Client: The target is vanillate O-demethylase oxidoreductase from Enterobacterales: MEEYRWSPSQFVFERFTPAAENNTAAKNAFYIELASSGQRLQVAADQTIAQVLQHAGVEVVLSCEQGMCGSCITGVLDGLPEHRDSVLTAEEKAGNDQITLCCSRAKSPLLVLDL

The starting nanobody, numbered sequentially rather than by an antibody scheme, is: QVQLVESGGGLVQAGDSLRLSCAASGRGFEIITMAWFRQAPGKEREFVAAIYWSGGRTYYADSVRGRFTISKDNAKNTVNLRMNSLKSEDTAIYYCAAEVFDYDDDDDYFELKVYWGQGTQVTVSS

Consultant: Every structure and outcome here is a computed prediction, not a laboratory measurement.

Client: The first trial makes A50Y and S54T in the binder's CDR2. Ala50 only grazes target Val12, and Ser54 brushes target Asp78, Gly79 and Leu80. Is binding better, or not?

Consultant: Better, the prediction says, so this becomes the template for further substitutions. Tyr50 rests against target Val12 and Phe16 and hydrogen-bonds to Arg15 and Arg40, while Thr54 settles against target Gly79 and Leu80. Binder Phe47 loses target Phe13. Both substitutions plausibly fill spare room, but their contributions can't be separated.

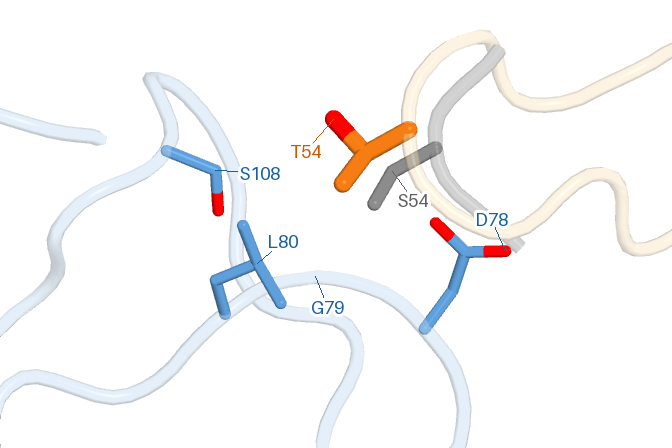
S54T is shown with the old side chain gray, the new one orange, and target Asp78, Gly79, Leu80 and Ser108 blue. In every panel, a dashed line is a polar contact in that particular model; the text follows the consensus of the predictions, so the two can differ.

Client: What does T54I do, given that Thr54 lies against target Gly79 and Leu80?

Consultant: It leaves predicted binding unchanged, and Thr54 stays. Isoleucine covers the same residues, though binder Arg57 loses its backbone hydrogen bond to target Asp78. The threonine hydroxyl seems dispensable.

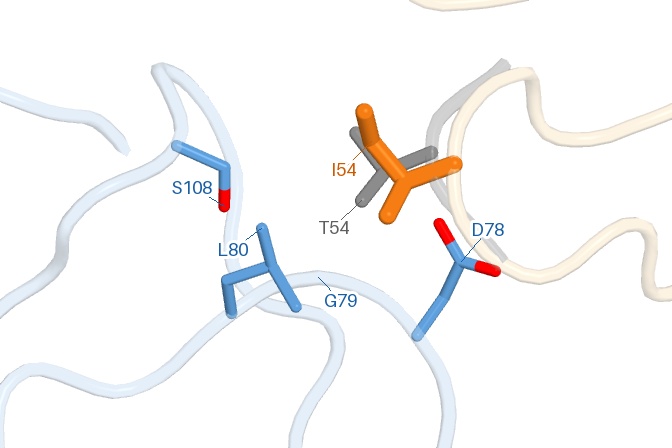
T54I is shown beside target Asp78, Gly79, Leu80 and Ser108.

Client: In CDR3, Glu111 skims target Asn23 and Thr24. Would E111D bind better or worse than the template?

Consultant: Neither; it's predicted to be about the same, so Glu111 remains. The shorter aspartate hydrogen-bonds to target Thr24, which may merely replace a bond to water.

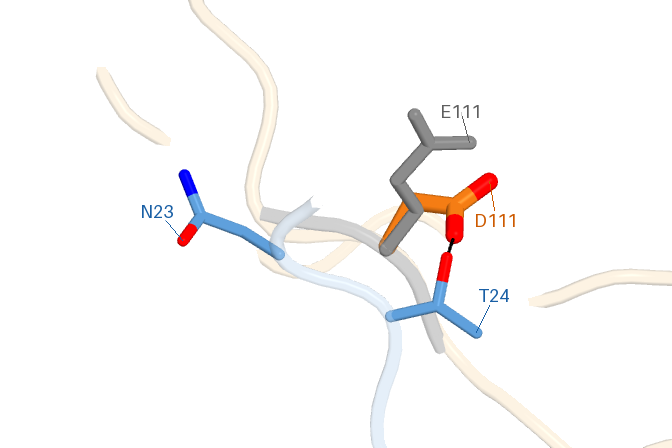
E111D is shown with target Asn23 and Thr24.

Client: Next come Y52N, G55R, G56Y and A97S. Tyr52 hydrogen-bonds to target Glu33 and contacts Asp78, Leu110 and Val112. Both glycine backbones bond to target Asp78, and Ala97 touches target Phe16. Does binding improve?

Consultant: No, it's predicted to be far worse, and the template stands. No reliable pose emerges, so the new contacts are unknown. Losing the tyrosine ring or the loop's glycine flexibility could matter, but no single substitution can be blamed.

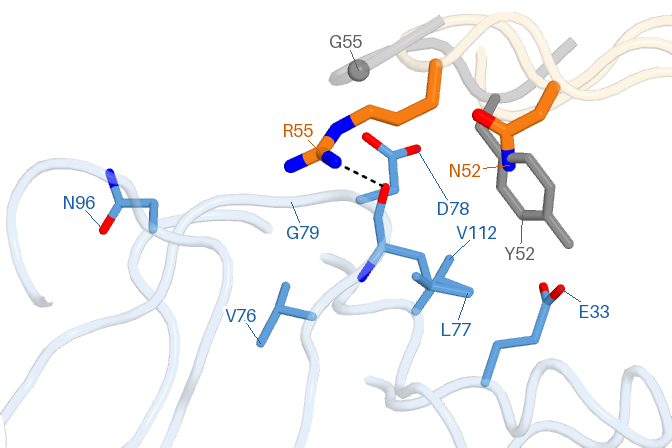
Y52N and G55R are shown with target residues including Glu33, Asp78, Asn96 and Val112.

Client: Explain what Y50G, G56N, E99L and F110W do together. Tyr50 and Gly56 hold the contacts we've described. Glu99 lies against target Arg15 and Phe16 and forms a salt bridge with Arg40. Phe110 pairs backbones with target Ala25 and touches Ala26, Lys27, Ala29 and Tyr31.

Consultant: They severely impair predicted binding and are dropped. The binder can't be placed with confidence. Removing both Tyr50 and Glu99 plausibly deprives the target's arginines of polar partners, though the other substitutions may contribute.

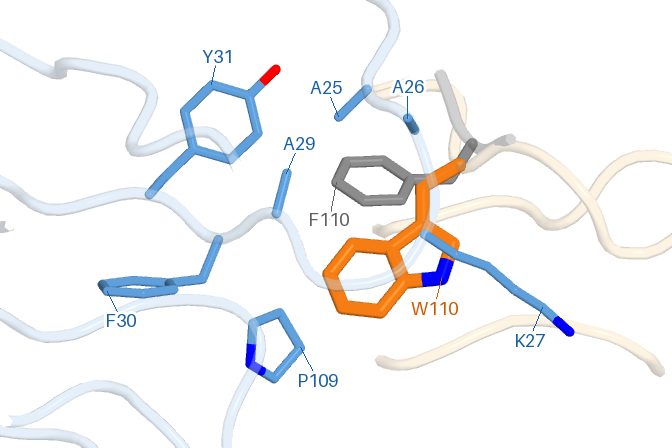
F110W is shown amid target residues including Ala25, Lys27, Ala29 and Tyr31.

Client: Would A97P, where the binder's alanine meets target Phe16, bind better or worse?

Consultant: About the same in the prediction, so Ala97 stays. Proline also meets that ring, suggesting either small nonpolar residue suffices.

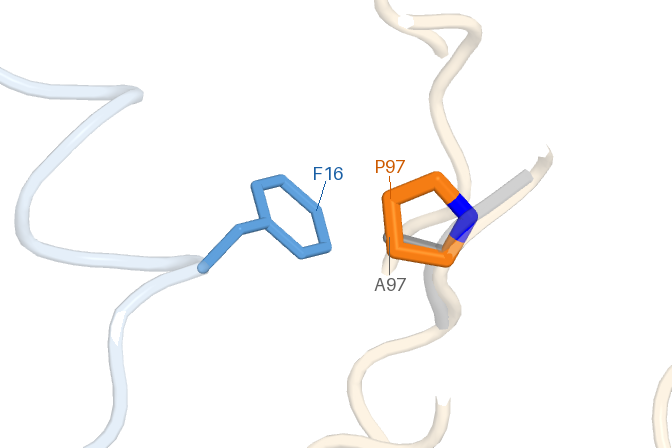
A97P is shown next to target Phe16.

Client: CDR3's Phe101 sits against target Tyr31 and Pro109. Is binding better after F101L?

Consultant: Better, yes, as modelled, and Leu101 joins the template. It keeps target Pro109 but here loses Tyr31. The contacts don't explain the gain; perhaps the smaller side chain fits more easily.

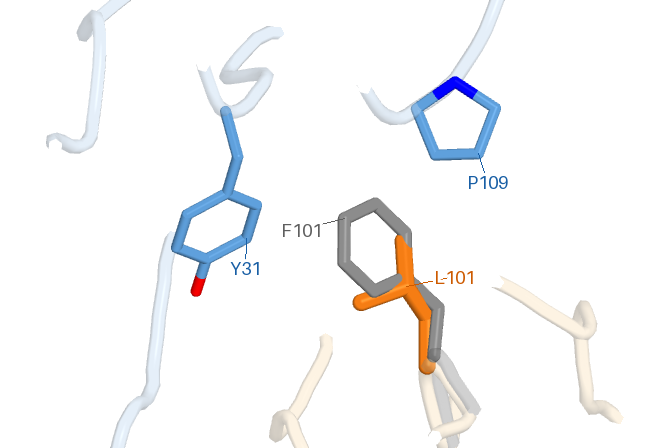
F101L is shown with target Tyr31 and Pro109.

Client: What do Y50F and D108G do? In this template, Tyr50 contacts target Val12 and Phe16 and hydrogen-bonds to Arg15, while Asp108 pairs backbones with target Lys27.

Consultant: They impair predicted binding, so neither is kept. Phe50 retains the packing but lacks the hydroxyl that bonds to target Arg15. Gly108 retains the backbone bond. The cost could come from the missing hydroxyl, or from a floppier loop with less negative charge near the target's lysine.

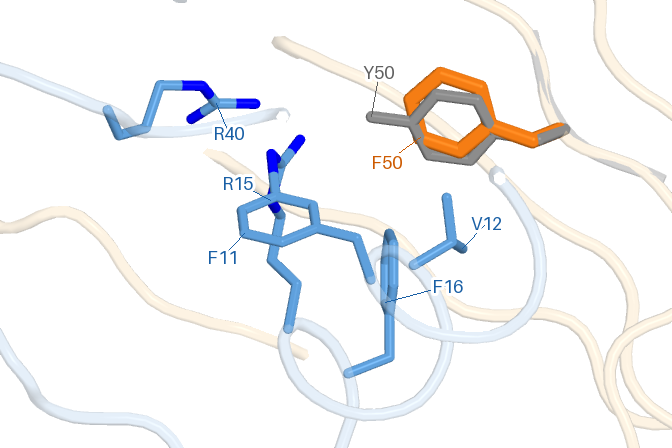
Y50F is shown with target Phe11, Val12, Arg15, Phe16 and Arg40.

Client: CDR1's Ile32 leans on target Pro109 and Leu110. Would I32L be better or worse than the template?

Consultant: Neither, by prediction, and the template is unchanged. Leucine covers the same hydrophobic patch, apparently just as well, and binder Glu111 now rests on target Thr24.

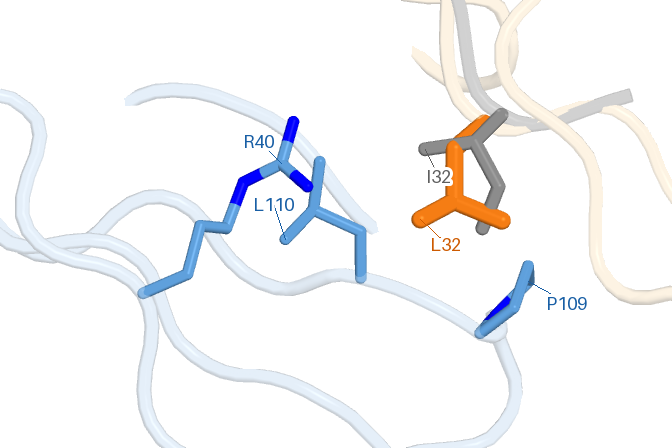
I32L is shown near target Arg40, Pro109 and Leu110.

Client: Now I32L comes with G55R, D107G and D108E. Ile32 touches that same patch, Gly55's backbone bonds to target Asp78, Asp107 grazes target Lys27, and Asp108 pairs backbones with that lysine. Is binding better, or not?

Consultant: It's predicted to be better, and all four enter the template. Arg55 keeps the backbone bond, lies along target Asp78, Gly79 and Asn96, hydrogen-bonds to the backbones of Gly95 and Asn96, and forms a salt bridge with target Asp97. Glu108 adds packing and a salt bridge with target Lys27. Leu32 and Gly107 change little, while binder Tyr109 loses target Ala25. Since I32L alone is neutral, the new charge pairs are a likely explanation, though neither is tested alone.

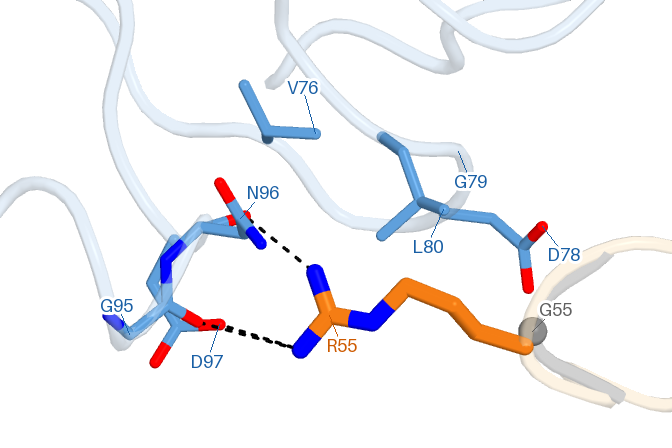
G55R is shown with target residues including Asp78, Gly95, Asn96 and Asp97.

Client: Binder Tyr109 now rests on target Ala26. What does Y109W do?

Consultant: It leaves expected binding unchanged, so Tyr109 stays. The larger ring also reaches target Ala25, but that little extra surface seems to add nothing.

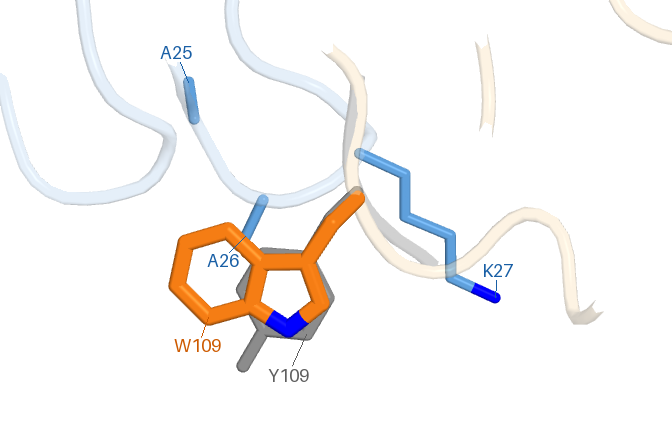
Y109W is shown alongside target Ala25, Ala26 and Lys27.

Client: Binder Lys113 has no consistent target contact. Would K113L bind better or worse?

Consultant: Neither, according to the prediction, and Lys113 remains. Leucine finds no lasting partner either, which probably explains why removing the charge matters so little.

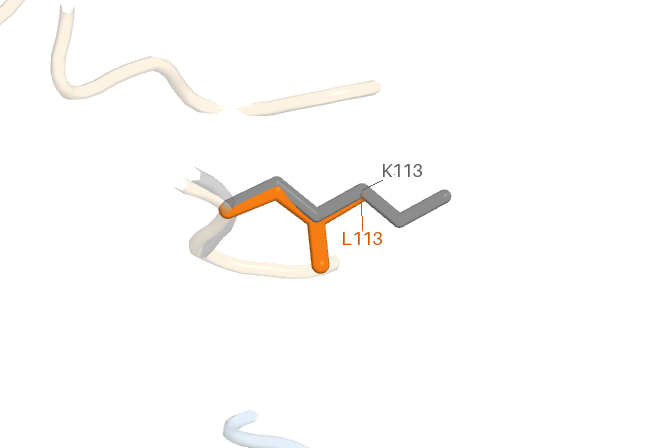
K113L is shown with no target residue near enough to draw.

Client: Take T33W, R55T, Y59I and E108P. Thr33 brushes target Phe16, Arg40 and Leu110, Tyr59 touches target Pro8, and Arg55 and Glu108 hold their salt bridges. Is binding better afterward?

Consultant: No, it's computed to be far worse, so the template holds. Both salt bridges vanish, although the backbone bonds survive and Thr55 adds a hydrogen bond to target Asp78. Ile59 keeps target Pro8, and Trp33 only skims target Arg15 and Arg40. Despite small packing gains elsewhere, binder Ala35 and Tyr50 lose target Phe16, and Tyr50 loses its bond to target Arg15. The bulky tryptophan may disturb this core, compounding the lost charge pairs.

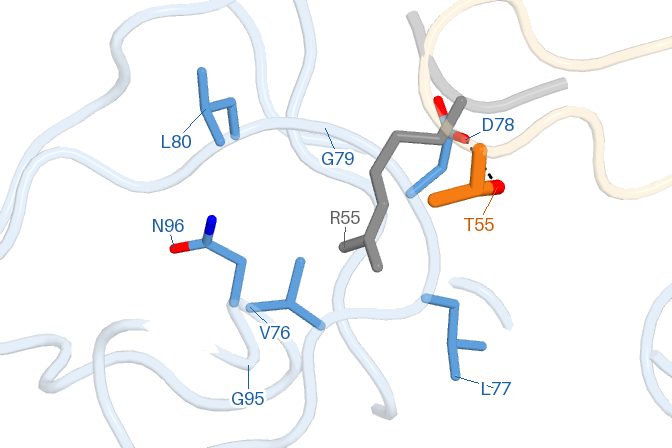
R55T is shown with target residues including Asp78, Gly79, Gly95 and Asn96.

Client: What do L32M, Y50R, Y109L and E111G do? Leu32 contacts target Pro109 and Leu110, and Tyr50 engages target Val12, Phe16, Arg15 and Arg40. Tyr109 touches target Ala26, and Glu111 touches target Thr24.

Consultant: They greatly impair predicted binding and are discarded. Arg50 puts a positive charge near target Arg40, and the pose shifts. Met32 adds target Tyr31, but Leu109 and Gly111 make little or no contact. Binder Ala35 and Tyr59 lose their packing, and Glu108 its backbone bond. Charge repulsion is a plausible cause, though the loosened CDR3 may share the blame.

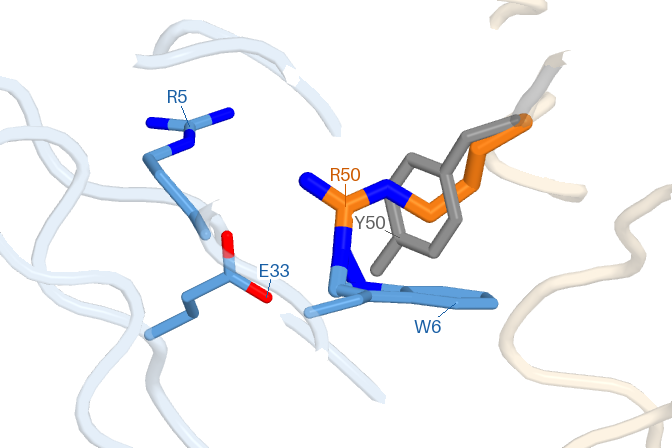
Y50R is shown with the old binder overlaid on the new pose, near target Arg5, Trp6 and Glu33.

Client: Consider G56V, Y59F, A97V and F110Q. Gly56 bonds to target Asp78, Tyr59 meets target Pro8, Ala97 meets target Phe16, and Phe110 nestles among target Ala25, Ala26, Lys27, Ala29 and Tyr31. Better or worse than the template?

Consultant: Worse, in the prediction, so none is kept. The first three preserve their contacts. Gln110 holds target Ala25 and hydrogen-bonds to Ala29's backbone, but gives up the ring's other packing. Binder Tyr109 gains target Thr24, while Glu108 loses its packing and salt bridge with target Lys27. The missing ring is the likeliest cause, though it isn't isolated.

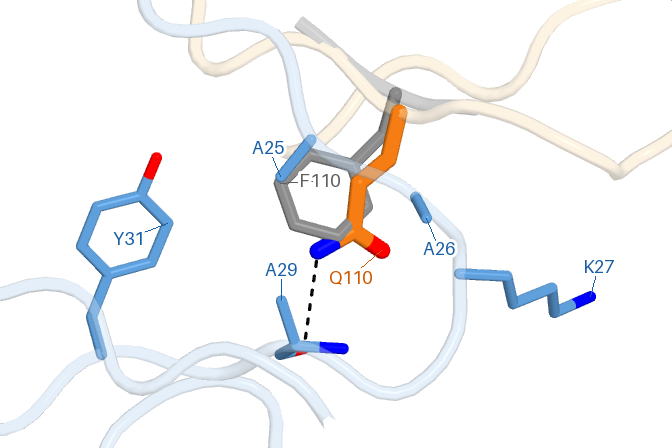
F110Q is shown with target Ala25, Ala26, Lys27, Ala29 and Tyr31.

Client: Which design comes out best overall?

Consultant: The one carrying I32L, A50Y, S54T, G55R, F101L, D107G and D108E. It's predicted to bind far better than the start, with a confidently modelled interface: QVQLVESGGGLVQAGDSLRLSCAASGRGFEILTMAWFRQAPGKEREFVAYIYWTRGRTYYADSVRGRFTISKDNAKNTVNLRMNSLKSEDTAIYYCAAEVLDYDDDGEYFELKVYWGQGTQVTVSS

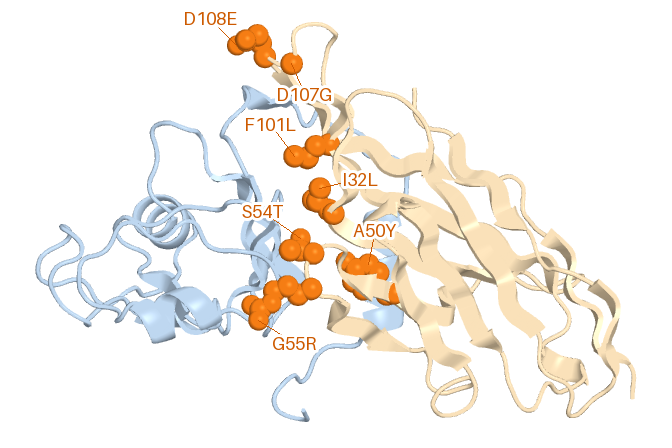
The final complex is shown with the target pale blue, the binder pale orange, and side chains that differ from the start as orange spheres.

Client: What does this target want from a binder?

Consultant: The predictions favor a hydrophobic cradle for target Phe16, built from binder Ala35, Phe37, Tyr50, Ala97, Val114 and Trp116, with Tyr50's hydroxyl and Glu99's charge meeting the target's nearby arginines.

In CDR2, they favor Tyr52 against target Glu33, backbone bonds to target Asp78, and Arg55 reaching target Asp97. In CDR3, they favor Leu101 against target Pro109, Glu108 paired with target Lys27, and an aromatic Phe110, while the loop's backbone bonds to target Asn23, Ala25 and Lys27.

Binder positions 32, 54, 97, 109, 111 and 113 tolerate the single substitutions tried, without predicted gain. Avoid positive charge or a missing hydroxyl at 50, bulk at 33, and loss of the rings at 52 and 110 or of the salt bridges. Those cautions are inferences, because each comes from several substitutions made together.